# Design review: a minibinder against an alphaproteobacterial metal-binding protein

The target was a metal-binding protein from Alphaproteobacteria.

Target sequence: MSARRFLFALTAALLPATAMAEAVHTAKSPTCGCCGAWVEHMAMAGHDVSVEDMGDDALAELKVSLGIPDEMVSCHTAMVDGYVVEGHVPATDVERLLSERPDAIGLSVPGMVMGTPGMGPREDGEAFDVWLMKRDWTAEVFAAYPEG

Starting binder: QREEIRYTPEEQREHFLRQAALLRAIFERRLEEARGSGGGVRAAILERQLAILDRSIERFRRALRNQ

Structure prediction before any mutation:
């Protein structure tokens, strides 16, 4: 007769749904300093970032192929786990996108907005919106930032 | 030792102004189309985007004058 002692120690390790450090693939012009600063912002937030330099025409063709509306374009284009991240999107919003996983193309901060990540300090920065680009060619505000 | 292309401050300034002009032209064209089609919400968004972009250009040019 074998006596078996089973100690059921359920250690519920509350590991967050961890490793949200998804690969961030960024396409940019080689001369874009603010694009490079955004790459550093994402890396400092813990994301694994790769960069592919492209000429302006190749980058524009990429944006069209990804379905980015012309009114949503910025200097650089990133891909994160099947989502488009266009422009100087704060890392916290990328992380929220990856947590919520809406049925969408991705996020955009269109244009060139002073005080967004990689475009100078937040202090005295512009108020701006982060847009969710929908698959039906509409967009809605995902996050809104007041003036810095 | 690896040869890397280094971009001067002048090349980066020219890049900023070229990109701003390209984006501005895109947004202006879309604004004209939105106004012509009665897209008032889209037009308002594009008007805001152009205003922000123009302020970014002016802030950049002002920083250059103060150097």
């Amino acid at each position: 007769m074998s006596a078996r002692r089973f100690l059921f120690a359920l250690t519920a390790a509350l590991l967050p749904a961890t490793a949200m450090a998804e690969a961030v693939h960024t396409a940019k012009s080689p001369t874009c300093g603010c694009c490079g600063a955004w790459v550093e912002h994402m890396a400092m937030a813990g994301h694994d970032v790769s960069v592919e330099d492209m000429g302006d025409d190749a980058l524009a063709e990429l944006k069209v192929s990804l379905g980015i509306p012309d009114e949503m374009v910025s200097c650089h284009t990133a891909m994160v786990d099947g989502y488009v991240v266009e422009g100087h999107v704060p890392a916290t919003d990328v992380e929220r996108l990856l947590s919520e996983r809406p049925d969408a193309i991705g996020l955009s901060v269109p244009g060139m907005v002073m005080g967004t990540p990689g475009m100078g300090p937040r202090e005295d920065g512009e108020a701006f919106d982060v847009w969710l680009m929908k698959r039906d060619w509409t967009a809605e505000v995902f996050a809104a930032y007041p003036e810095g | 030792q690896r040869e890397e292309i280094r971009y001067t401050p002048e090349e980066q300034r020219e890049h900023f102004l070229r990109q701003a002009a390209l984006l501005r032209a895109i947004f202006e064209r879309r604004l004209e189309e939105a106004r012509g089609s009665g897209g008032g919400v889209r037009a308002a968004i594009l008007e805001r985007q152009l205003a922000i972009l123009d302020r970014s250009i002016e802030r950049f040019r002002r920083a250059l004058r103060n150097q």

All structures and binding effects described here were predicted by computation, not measured.

## 1. R59→N

The R59→N mutant, changed in the binder's second helix, was predicted to bind more weakly than its parent, the starting design. Arginine had rested against target M114 and hydrogen-bonded to the backbone of target D124. Asparagine lost that bond and only grazed M114, probably because it was too short. R59 was kept.

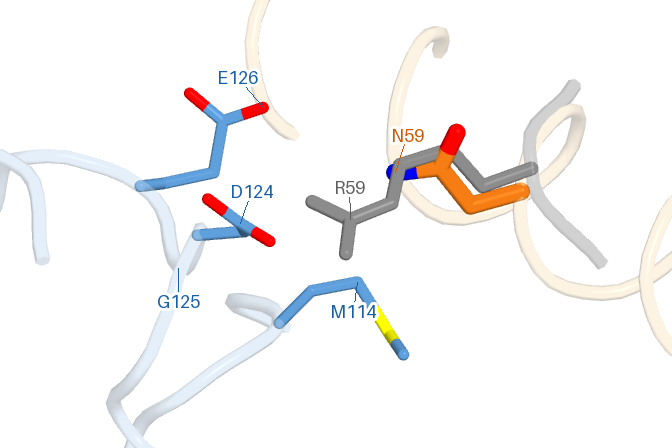
R59→N near target M114, D124 and E126, with the old side chain gray, the new one orange and target residues blue. Each close-up shows one of several predicted models, with close polar atoms joined by dashes; the text goes by what most predictions agree on, which may be fewer bonds.

## 2. R59→Q

Predicted binding was also weaker with R59→Q. Glutamine, longer than asparagine, still lay against target M114 but made no bond to target D124. A new salt bridge between binder R29 and target D70 apparently did not compensate, and the parent stood.

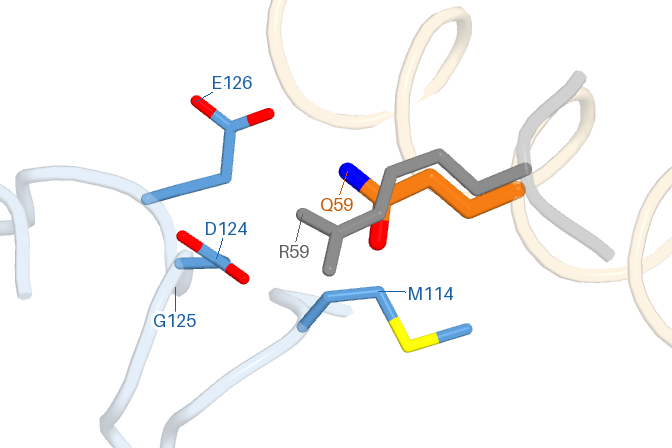
R59→Q beside target M114, D124, G125 and E126.

## 3. I52→Y

I52→Y, in the second helix, made predicted binding much weaker. Tyrosine kept isoleucine's contacts with target V113 and E126 and added a hydrogen bond to the target's A127 backbone. However, binder Q49 lost its bond to the backbone of target E71, and binder Y7 left target P30. The larger ring may have shifted how the binder sat, and it was dropped.

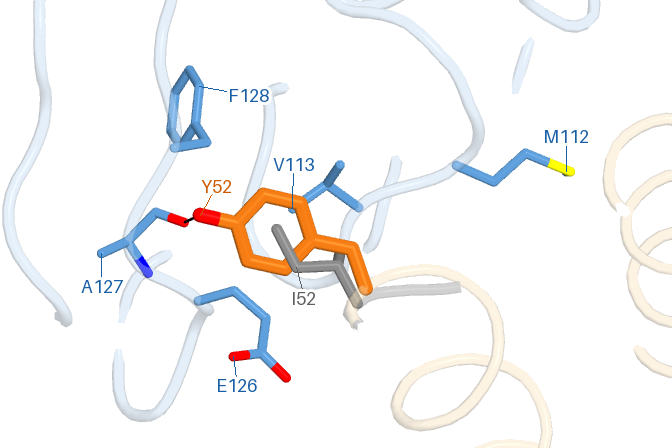
I52→Y among target V113, E126 and A127.

## 4. S56→R

The S56→R mutant was predicted to bind far more weakly and was discarded. This second-helix serine had hydrogen-bonded to the backbone of target M112 and touched target M114. The mutant could not be placed reliably on the target, so its contacts were unknown. A site so close to the target backbone plausibly lacked room for arginine.

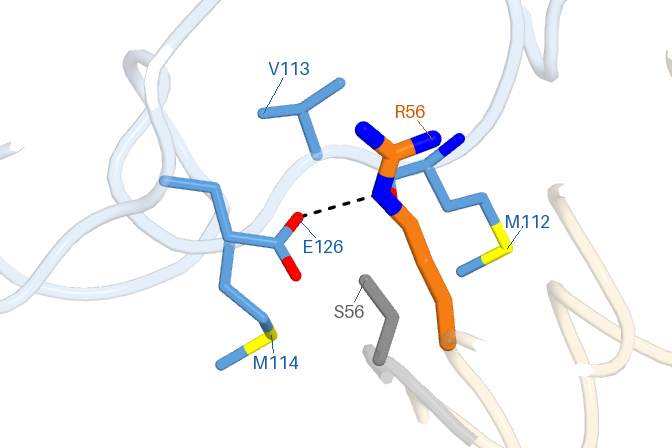
S56→R with target M112, V113, M114 and E126.

## 5. L23→P

With L23→P in the first helix, predicted binding was far weaker. Leucine had nestled among target V73, S74, G111 and M112, whereas proline merely brushed V73 and G111. Binder Q19 gained contact with target C32, but binder Y7 left target P30 and T31, and binder H15 lost its hydrogen bond to T31. Proline probably both removed hydrophobic packing and distorted the helix. L23 stayed.

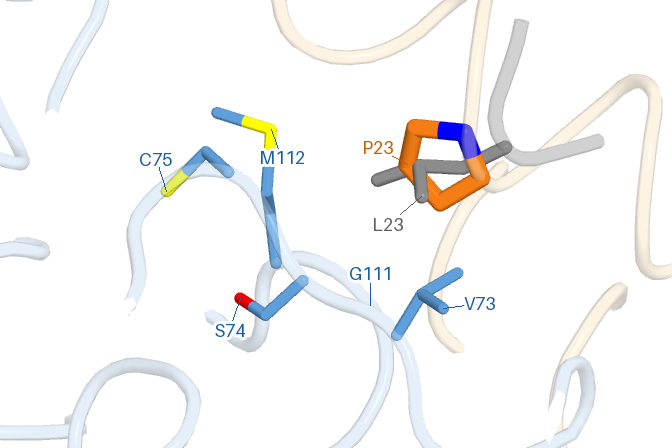
L23→P facing target V73, S74, G111 and M112.

## 6. H15→R

H15→R, also in the first helix, gave much weaker predicted binding and was not kept. Histidine had touched target T31 and C32 and hydrogen-bonded to T31; arginine retained only the packing against T31. Binder Y7, R18 and I45 also lost their contacts with target P30, D56 and W131, respectively. A long, positive side chain seemed a poor fit for this target loop.

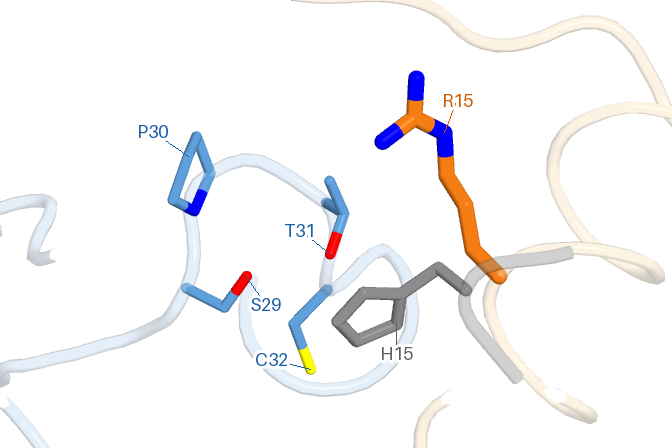
H15→R at target S29, P30, T31 and C32.

## 7. G36→D

G36→D left predicted binding essentially unchanged. Neither residue made a lasting target contact from this position late in the first helix, which probably explained why the added charge mattered little. The parent was retained.

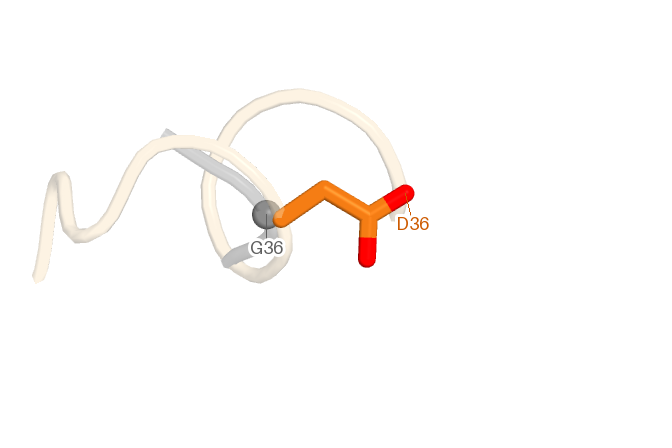
G36→D, with no target residue near enough to be drawn.

## 8. F27→M

The F27→M mutant was predicted to bind much more weakly. From the first helix, phenylalanine had covered target E71, P110 and G111. No dependable model of the mutant complex emerged, so it could only be inferred that a flexible chain replaced the flat ring poorly. F27 remained.

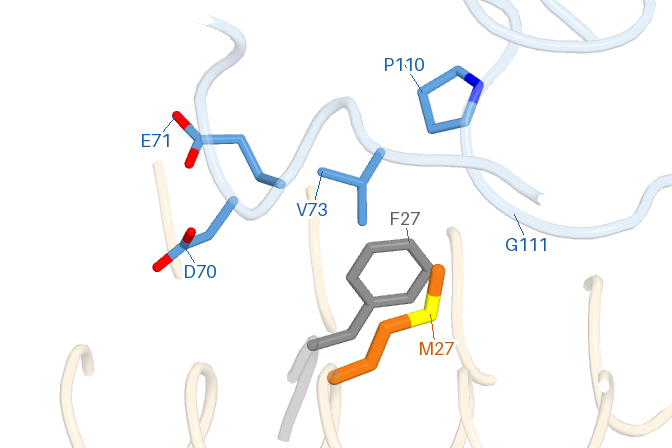
F27→M near target E71, V73, P110 and G111.

## 9. Y7→E

Predicted binding was about the same after Y7→E, in the binder's N-terminal loop. Tyrosine had leaned on target P30 and T31, while glutamate reached only T31. The ring's contact with P30 therefore seemed dispensable. The change was not adopted.

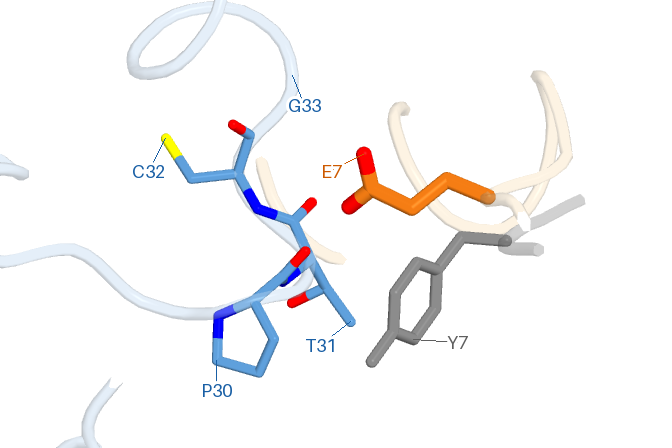
Y7→E alongside target P30, T31, C32 and G33.

## 10. H15→E

The H15→E mutant was predicted to bind more tightly and became the parent. Glutamate preserved histidine's packing against target T31 and C32 and its hydrogen bond to T31, and added a bond to target S29. Binder Q19 also gained contact with C32. A carboxylate readily accepts hydrogen bonds from serine and threonine, which may explain why it suited this loop where arginine, a donor, had not.

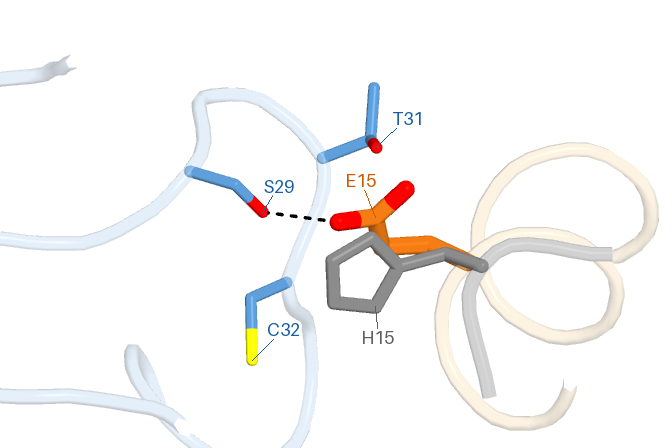
H15→E next to target S29, T31 and C32.

## 11. Q49→N

Q49→N, in the second helix, made predicted binding stronger and was carried forward with E15. Like glutamine, asparagine hydrogen-bonded to the backbone of target E71 and touched target P110. The difference appeared a turn away, where binder I45 gained contacts with target E71 and M72. Making the same bond with a shorter side chain may have let the helix settle closer.

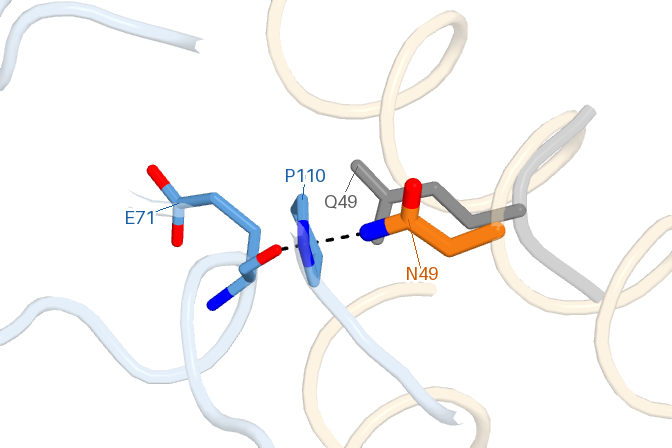
Q49→N with target E71 and P110.

## 12. R59→Q

On the parent carrying E15 and N49, R59→Q left predicted binding about level. Glutamine stayed against target M114 and exchanged arginine's bond to the target D124 backbone for one to target E126, while binder F60 lost contact with M114. The replacement bond, absent in mutant 2, might explain why the change was tolerated here. The parent kept R59.

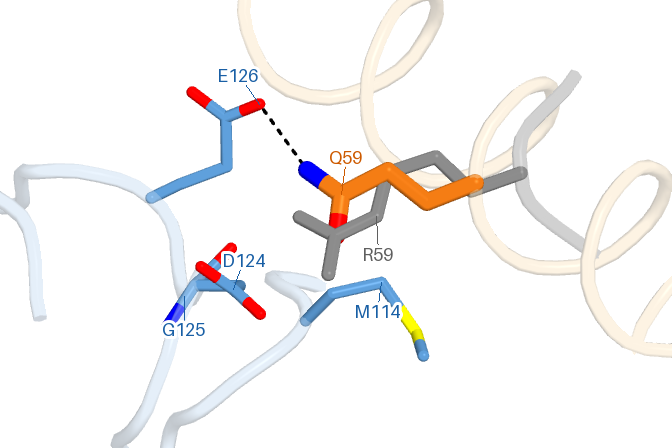
R59→Q shown with target M114, D124, G125 and E126.

## 13. S56→A

The S56→A mutant was predicted to bind about as tightly as the parent, which was retained. Alanine gave up serine's hydrogen bond to the target M112 backbone and instead met target M114. Taken with S56→R, this suggested that small size mattered more here than the hydroxyl.

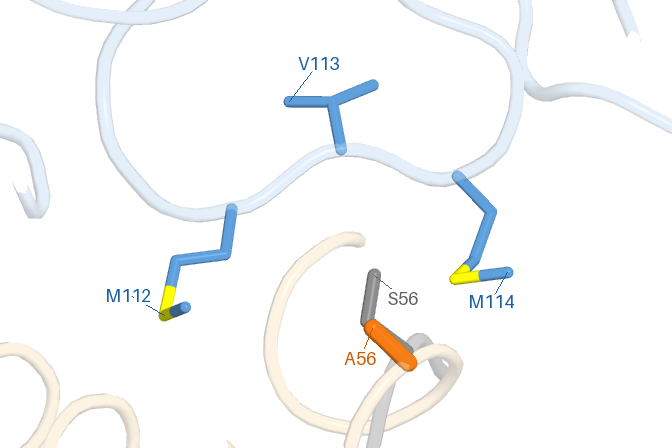
S56→A beside target M112, V113 and M114.

## 14. F60→V

F60→V, in the second helix, made little difference to predicted binding. Phenylalanine had packed against target M114, which valine scarcely reached. Binder L22 gained contact with target D56, while binder Y7 and E15 lost their packing against target P30 and C32, respectively. The ring appeared inessential, although the parent kept it.

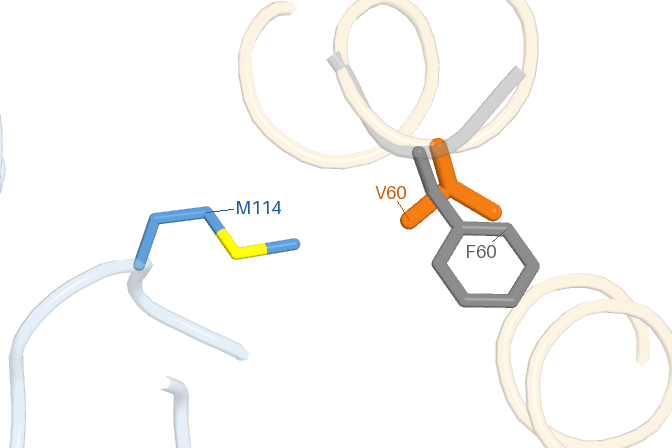
F60→V near target M114.

## 15. G40→E

Predicted binding held steady with G40→E, in the loop between the binder's helices. Neither residue engaged the target consistently. Binder E15 lost its hydrogen bond to target T31, a distant effect that the contacts did not explain. The change was set aside.

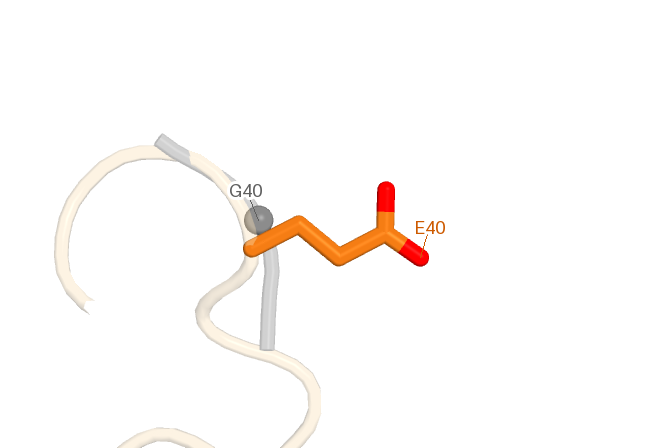
G40→E, with no target residue close enough to show.

## 16. F27→M

Repeated on the parent with E15 and N49, F27→M again gave far weaker predicted binding and was rejected. Phenylalanine had spanned target E71, V73, P110 and G111, but methionine held only P110. Binder I45 also lost target E71 and M72, and binder F60 lost target M114. The ring thus seemed both to fill its own site and to help seat the second helix.

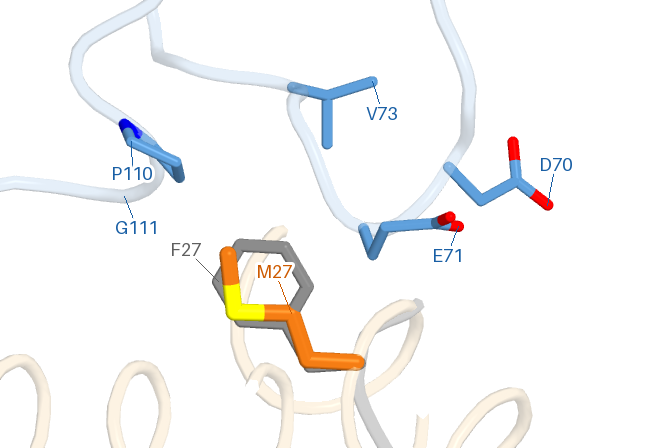
F27→M among target E71, V73, P110 and G111.

## What the target wanted from a binder

The best design was mutant 11, which combined H15→E and Q49→N. It was predicted to bind far more tightly than the starting design, and its interface was modelled with confidence.

Final binder: QREEIRYTPEEQREEFLRQAALLRAIFERRLEEARGSGGGVRAAILERNLAILDRSIERFRRALRNQ

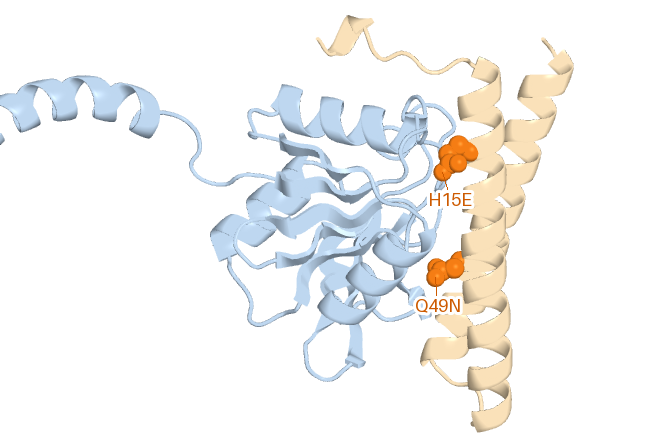
The final complex, with the target pale blue, the binder pale orange and the side chains changed by H15→E and Q49→N as orange spheres.

The predictions favored a hydrophobic center, with binder L23 and aromatic F27 against the target surface around V73 and P110 to M112. Beside it, they preferred glutamate at binder position 15 for target S29 and T31, and a short amide at 49 for the target E71 backbone. They also favored isoleucine over tyrosine at 52, a small residue at 56, and a polar side chain at 59 long enough to hydrogen-bond to target D124 or E126.

Binder R18, R30, R42, R48 and R55 formed modelled salt bridges with the target's acidic D56, E71, D129 and E126, though no mutant tested them. Binder positions 7, 36, 40 and 60 tolerated the changes tried without predicted gain. The predictions most strongly disfavored arginine at 15 or 56, proline at 23, tyrosine at 52 and methionine in place of the ring at 27.